Side-chain swaps in a minibinder against a MaoC-like protein

The starting design was a 74-residue minibinder, modelled with its first and third helices and a short strand lying against a bacterial MaoC-like domain-containing protein. Every structure and binding outcome here was computed, and none was measured.

Target: MTAAVNNARFATIAVGDSLPEREFDCDNVQLMLYNAALWNGHRIHFDEPYTKNVEGYPGLVLAGPMLGDWLHQCAEEWLADDGRIISIDYSNRVAAYVGDILTSGGTVTAVHPDKQELEIDIFIKNKEGAVVAPGTMVVRFGESW

Starting design: MSSRERRLFEMRLRLIIGQYLAFLRVLRENGGIADDDGNIFHVRAEDVTDEVVAAFKRSPDYEIARYQILVLGF

Predicted starting complex, target first:
């Protein structure tokens, strides 16, 4: 790793800065195809009668890793060529469903000049404002990608 | 595809693989339900080694991941 590479954009970032928000949705086809790559065959993601009548959900449930990808994309778009994601820790706090419009965003919580790294609180929320997927992220700034 | 586009594709691919590894770990540790409240997905760039990427690229899952990146925008 190229340590201590001074990225000019990094120097402008402060605790409390916000990532741009992004909206997401998906349909049942995108959900099925997403889960195919993960070998995730849980019935709540494709079997609507089972999901409603056995599990009690109002509709098909989005896959947790899909929300993780949306968190990645929010940060990736913000970082552009200036940095990369080192780690994400996230969870699925509230179920989200096919047809929901979800919003991702984040806030810088720590700046580490020695490593050119940031800690970021990240989230996905629903239209009601509930945090569906909270998380924390570490990103590193450096050479152009 | 440009050099920059290739780097972005490889970065997206590594994130998908990282998600795949985190998802499988939660399934193994928690009895098969990865989407329950309380499960934390730990995605780490360091877990996605060149050897893991090469193995993934030889698998049928790679064609699906390519579709997710190139067509679905993941």
């Amino acid at each position: 790793m190229t340590a201590a590479v001074n990225n000019a954009r990094f120097a402008t970032i402060a605790v409390g800065d916000s990532l741009p928000e992004r909206e997401f949705d998906c349909d049942n086809v995108q959900l099925m195809l997403y889960n195919a790559a993960l070998w995730n065959g849980h019935r709540i993601h494709f079997d609507e009668p089972y999901t409603k009548n056995v599990e009690g959900y109002p509709g098909l449930v989005l896959a947790g890793p899909m929300l993780g990808d949306w968190l990645h994309q929010c940060a990736e778009e913000w970082l552009a060529d200036d940095g990369r994601i080192i780690s994400i820790d996230y969870s699925n706090r509230v179920a989200a469903y096919v047809g929901d419009i979800l919003t991702s965003g984040g806030t810088v919580t720590a700046v580490h000049p020695d490593k050119q790294e940031l800690e970021i609180d990240i989230f996905i929320k629903n239209k009601e404002g509930a945090v569906v997927a909270p998380g924390t992220m570490v990103v590193r700034f450096g050479e152009s990608w | 595809m440009s050099s920059r586009e290739r780097r972005l594709f490889e970065m997206r691919l590594r994130l998908i693989i990282g998600q795949y590894l985190a998802f499988l770990r939660v399934l193994r540790e928690n009895g098969g339900i990865a989407d329950d409240d309380g499960n934390i997905f730990h995605v780490r760039a360091e877990d996605v080694t060149d050897e893991v990427v090469a193995a993934f690229k030889r698998s049928p899952d790679y064609e699906i991941a390519r579709y997710q990146i190139l067509v679905l925008g993941f």

Residues below belong to the binder unless identified as the target's. In the first helix, Arg4 and Arg12 formed salt bridges with target Asp81 and Glu76, while Leu15, Gln19, Tyr20 and Phe23 supplied packing. Phe41, Val43 and Ala45, along and just beyond the strand, made backbone hydrogen bonds with target Tyr90, Ile88 and Ile86. The third helix lay along the target stretch from Leu33 to Trp39.

Variant 1 combined Gln19 to Leu with Asp35 to Ser, and predicted binding was greatly reduced. Gln19 had rested against target Gly68, His72 and Tyr90, hydrogen bonding to the tyrosine, and loop residue Asp35 had bonded to target His45. The variant could not be placed reliably, and the pair alone did not show which swap was responsible.

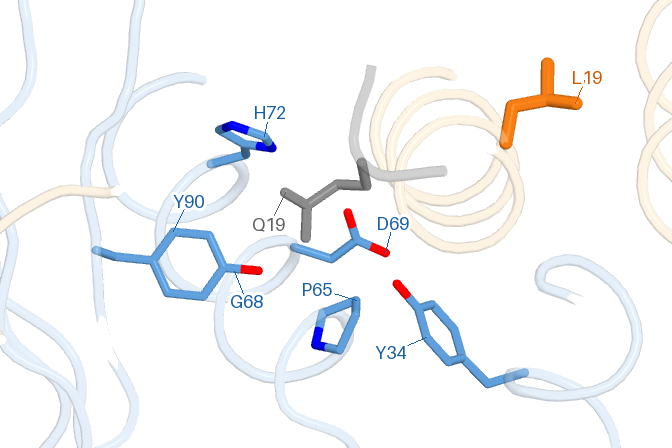
Gln19 to Leu overlaid on the earlier pose, with the old side chain gray, the new one orange and target residues, including Gly68, His72 and Tyr90, blue. In every panel, a dashed line is a polar contact in that particular model; the text goes by what most predictions agree on, which may be fewer bonds.

Variant 2, Phe23 to Leu, left predicted binding essentially unchanged and was not kept. The ring had touched target Leu38, Asn40 and Pro65, whereas leucine made no consistent contact, suggesting that this packing contributed little.

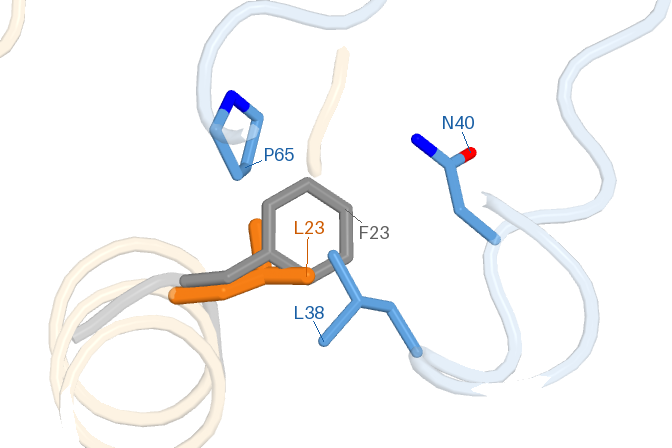
Phe23 to Leu beside target Leu38, Asn40 and Pro65.

Variant 3, Ile16 to Arg in the first helix, underperformed the start badly in silico. Isoleucine had only grazed target Asp69. Arginine offered a complementary charge but gave no dependable binding mode, perhaps because the longer side chain lacked room.

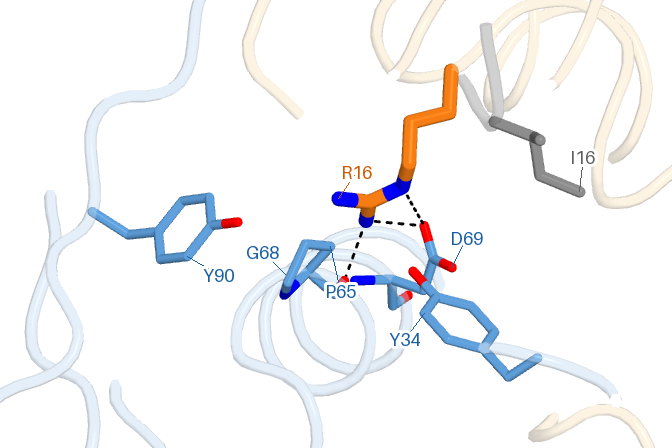
Ile16 to Arg with target Tyr34, Pro65 and Asp69.

Variant 4 paired Arg4 to Leu with Asp37 to Trp, and predicted affinity stayed about level. The salt bridge to target Asp81 disappeared, while loop position 37 went from marginal contact to lying across target Asn92 through Ala95. A loss and a gain may have cancelled, or neither mattered much. Neither swap was retained.

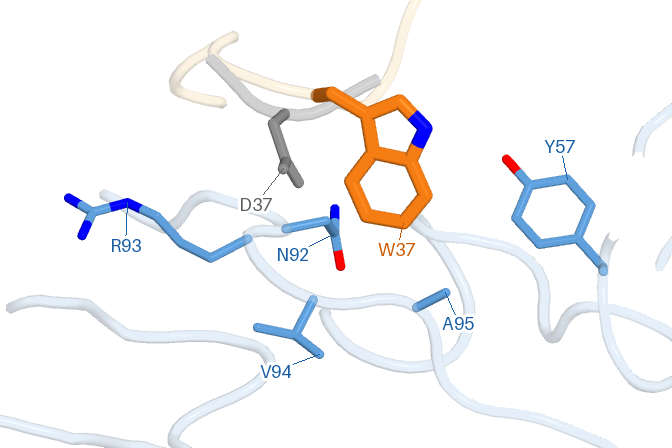
Asp37 to Trp with target Asn92, Arg93, Val94 and Ala95.

With Phe23 to Pro and Ile33 to Val in variant 5, the modelled interaction got much weaker, and no clear placement emerged. Loop residue Ile33 had made no lasting target contact. Since leucine was tolerated at position 23, proline distorting the helix seemed a likelier cause than loss of the ring.

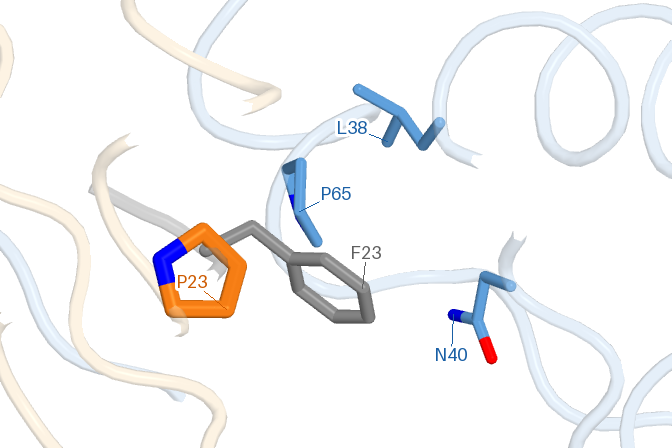
Phe23 to Pro overlaid on the earlier pose, with target Leu38, Asn40 and Pro65.

Variant 6, Arg12 to Tyr with Val43 to Gln, had lower predicted affinity than the start. Its position on the target was uncertain. Tyrosine could not keep the salt bridge to target Glu76, and glutamine generally favors a strand less than valine does, so either swap could have contributed.

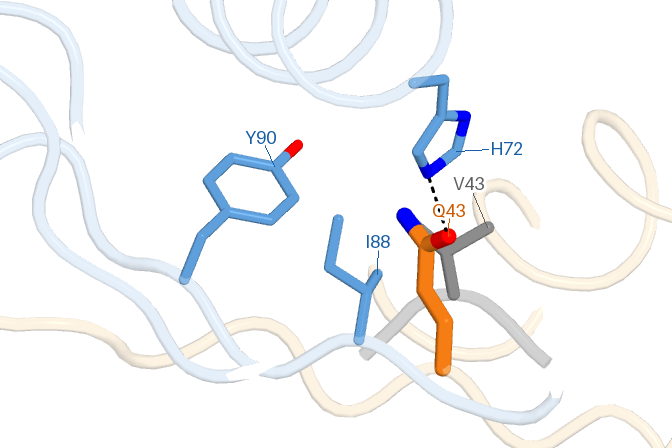
Val43 to Gln with target His72, Ile88 and Tyr90.

Ala45 to Gly and Asp61 to Ser, together in variant 7, were expected to hurt severely. Ala45 had sat against target Ile86, and Asp61 in the third helix had hydrogen bonded to target Trp39. No trustworthy complex resulted. Glycine may have loosened the end of the strand, or serine may have fallen short of the tryptophan.

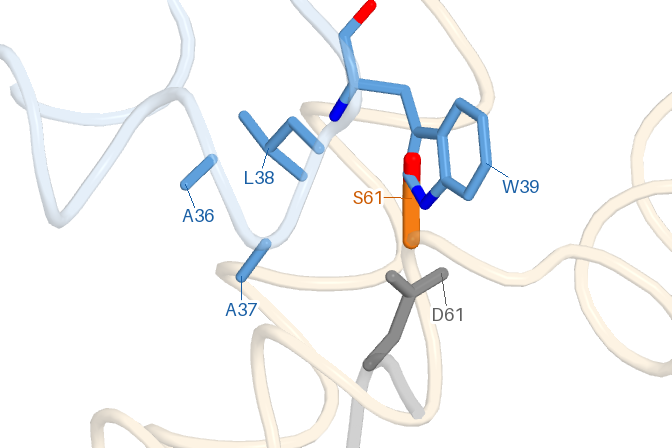
Asp61 to Ser overlaid on the earlier pose, with target Ala37 and Trp39.

Variant 8 carried Asp35 to Leu and Ile40 to Phe, and predicted binding fell sharply. Leucine could not replace the hydrogen bond to target His45, and phenylalanine added bulk at a strand position that had only skimmed target Asp89 through Ser91. Without a settled pose, the cause remained open.

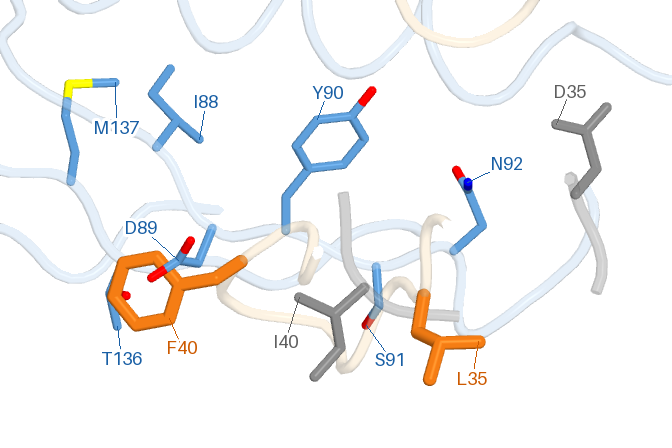
Ile40 to Phe and Asp35 to Leu overlaid on the earlier pose, with target Asp89, Tyr90, Ser91 and Asn92.

Variant 9, Asn39 to Tyr plus Val43 to Thr, underperformed in silico. Both swaps lay in the strand, where Asn39 had brushed target Tyr90 through Asn92 and Val43 had paired with target Ile88 through its backbone. The new placement was unreliable, and the old contacts did not explain the decline.

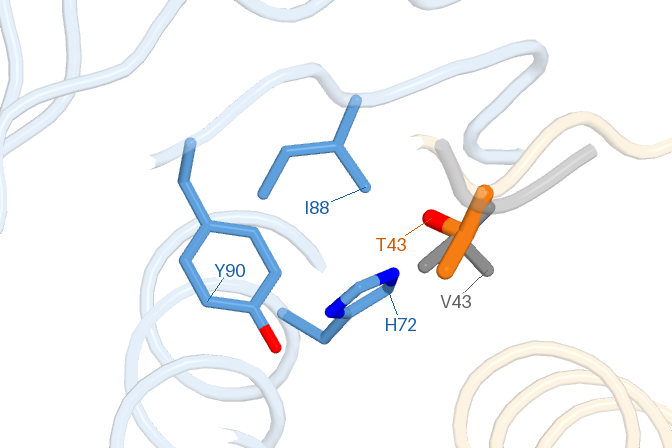
Val43 to Thr with target His72, Ile88 and Tyr90.

Variant 10 was Gln19 to Leu alone, and predicted affinity was far lower, with no convincing pose. This swap was therefore enough to produce a loss like that of variant 1. The starting design may have depended on the glutamine's hydrogen bond to target Tyr90.

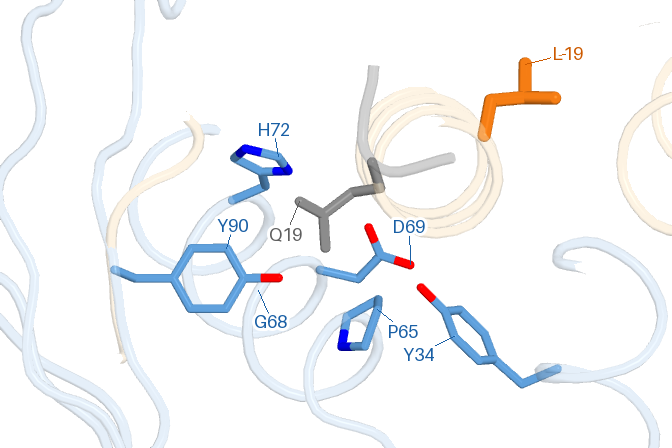
Gln19 to Leu overlaid on the earlier pose, with target Asp69, His72 and Tyr90.

In variant 11, Asp61 to Gln, the modelled interaction got much stronger. Glutamine kept the hydrogen bond to target Trp39, added one to the backbone of target Ala37 and nestled against both. Its greater reach probably helped, as did an amide that can donate a hydrogen bond where aspartate only accepts. Elsewhere, Tyr20 reached target Trp39 and Arg12 paired with target Glu77, although Gly73 lost its bond to target Gln73. This became the best design so far.

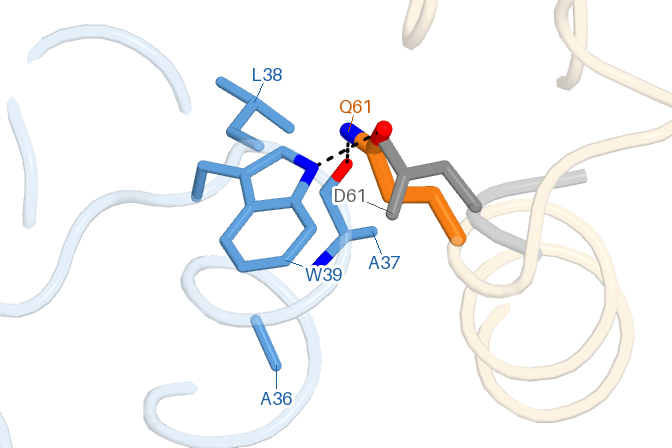
Asp61 to Gln with target Ala36, Ala37, Leu38 and Trp39.

Variant 12 added Gln19 to Asn to that design, and predicted binding was reduced. Asparagine still hydrogen bonded to target Tyr90, but exchanged a bond with target His72 for bonds with target Asp69 and the Pro65 backbone. The bridge from Arg12 to target Glu77 also went. The shorter side chain may have filled the site less well.

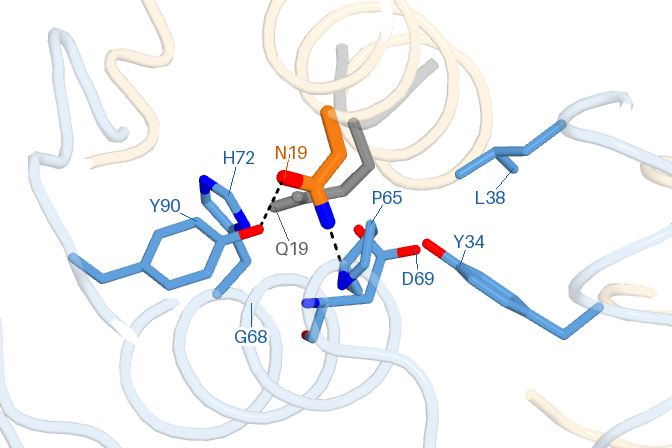
Gln19 to Asn with target Pro65, Asp69, His72 and Tyr90.

Variant 13, Leu15 to Arg with Asp37 to Thr, outperformed the best design so far in silico. Leucine had simply leaned on target His72, whereas arginine kept that contact and formed salt bridges with target Asp69 and Glu76. Thr37 met target Ala95, where aspartate had held no stable contact. Matching the acidic target helix was a plausible source of the gain, though neither swap was tested alone. Both were carried forward.

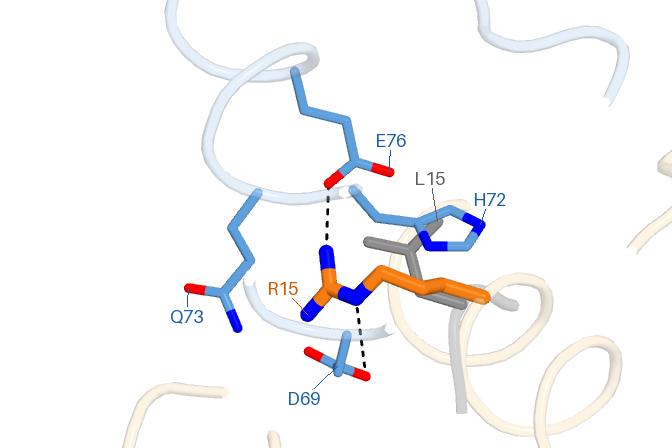
Leu15 to Arg with target Asp69, His72, Gln73 and Glu76.

Phe23 to Thr and Val43 to Ile, in variant 14, weakened the modelled interaction. Position 23 kept target Pro65 but lost target Asn40, and position 43 retained its backbone pairing while its packing shifted from target His72 to Tyr90. Gln19 stopped packing against that tyrosine, so the larger isoleucine may have crowded it.

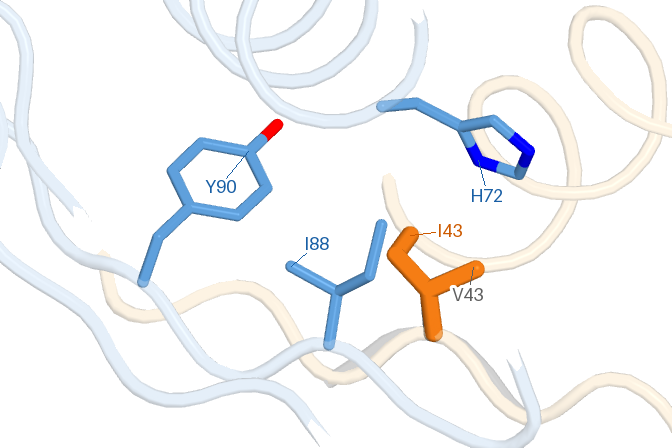
Val43 to Ile with target His72, Ile88 and Tyr90.

Variant 15 joined Tyr20 to Val with Asp36 to Trp, and predicted affinity was much lower. Tyr20 had covered target Leu38, and loop residue Asp36 had hydrogen bonded to target His42 and Tyr57. The variant found no well-defined position. Lost helix packing and a bulky ring in a polar site were both possible causes.

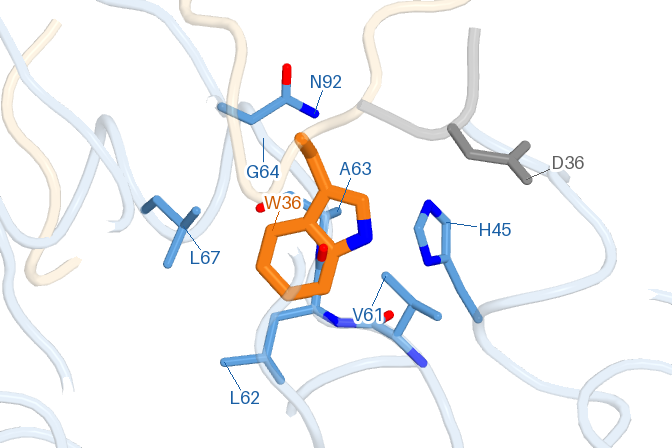
Asp36 to Trp overlaid on the earlier pose, with target His45, Ala63 and Asn92.

Variant 16 combined Gln19 to Leu with Gln68 to Leu, and predicted binding improved over variant 13. Leu19 gave up hydrogen bonds but fitted among target Pro65, Gly68, Asp69, His72 and Tyr90. In the third helix, Leu68 lost a bond to the backbone of target Leu33, kept packing there and reached target Tyr34. Both swaps were kept. Since Leu19 alone had been strongly disfavored in the start, its effect apparently depended on context. Perhaps Gln61 and Arg15 now anchored the binder well enough for packing to replace hydrogen bonding, or Leu68 offset a remaining cost.

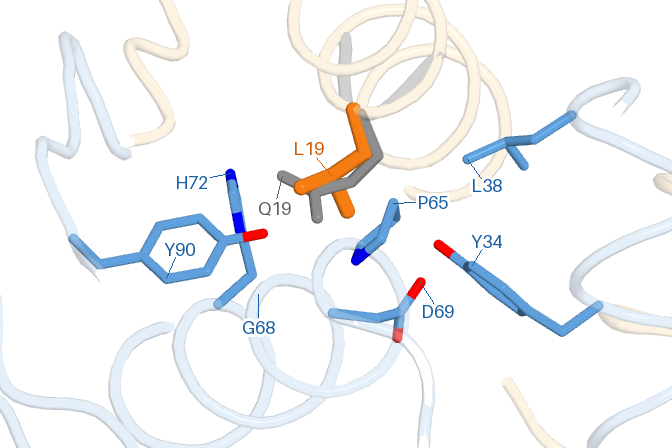
Gln19 to Leu with target Pro65, Gly68, Asp69, His72 and Tyr90.

Variant 17, Ala34 to Leu with Ala45 to Met, performed about as well in silico and was set aside. Leu34 in the loop did not engage the target. Methionine made the same backbone bond and packing with target Ile86 as alanine had, suggesting that extra length offered little.

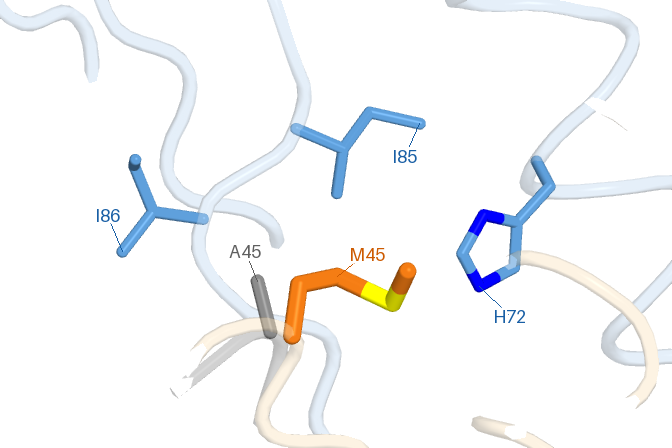
Ala45 to Met with target His72, Ile85 and Ile86.

Ile64 to Leu and Leu72 to Lys, both in the third helix, left predicted binding about the same in variant 18. Leu64 stayed against target Ala36 and Ala37 but lost target Leu33, and position 72 remained at the fringe near target Gln30. Neither swap was adopted.

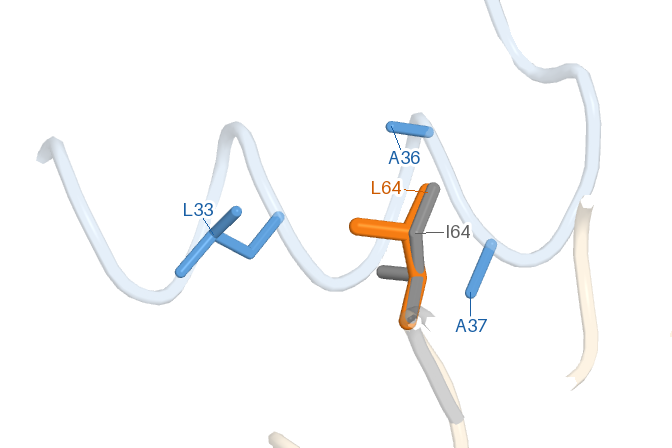
Ile64 to Leu with target Leu33, Ala36 and Ala37.

The best design overall was variant 16, with a confidently modelled interface and far higher predicted affinity than the start. It carried Leu15 to Arg, Gln19 to Leu, Asp37 to Thr, Asp61 to Gln and Gln68 to Leu.

Final design: MSSRERRLFEMRLRRIIGLYLAFLRVLRENGGIADDTGNIFHVRAEDVTDEVVAAFKRSPQYEIARYLILVLGF

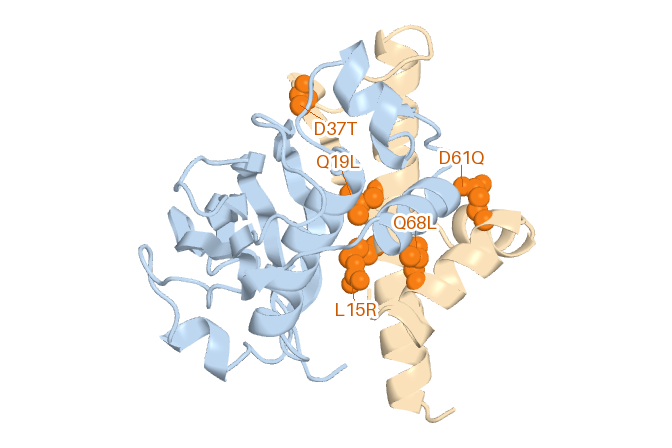
The whole final complex, with the target pale blue, the binder pale orange and side chains that differ from the start as orange spheres.

The predictions favored a binder whose backbone paired with the target strand from Ile86 to Asn92, with helices packed alongside. The clearest single preference was glutamine at position 61, reaching target Ala37 and Trp39. Supported only in pairs were arginine at 15, between target Asp69 and Glu76, with threonine at 37, and leucine at 19, beside target Tyr90, with leucine at 68, against target Leu33 and Tyr34. Without the other retained swaps, position 19 strongly favored glutamine over leucine.

The predictions argued against arginine at 16 and asparagine at 19. Less directly, paired swaps favored keeping Tyr20, Asp36 and Val43, and avoiding proline at 23 and glycine at 45. Added contact, as with tryptophan at 37, did not always bring higher predicted affinity.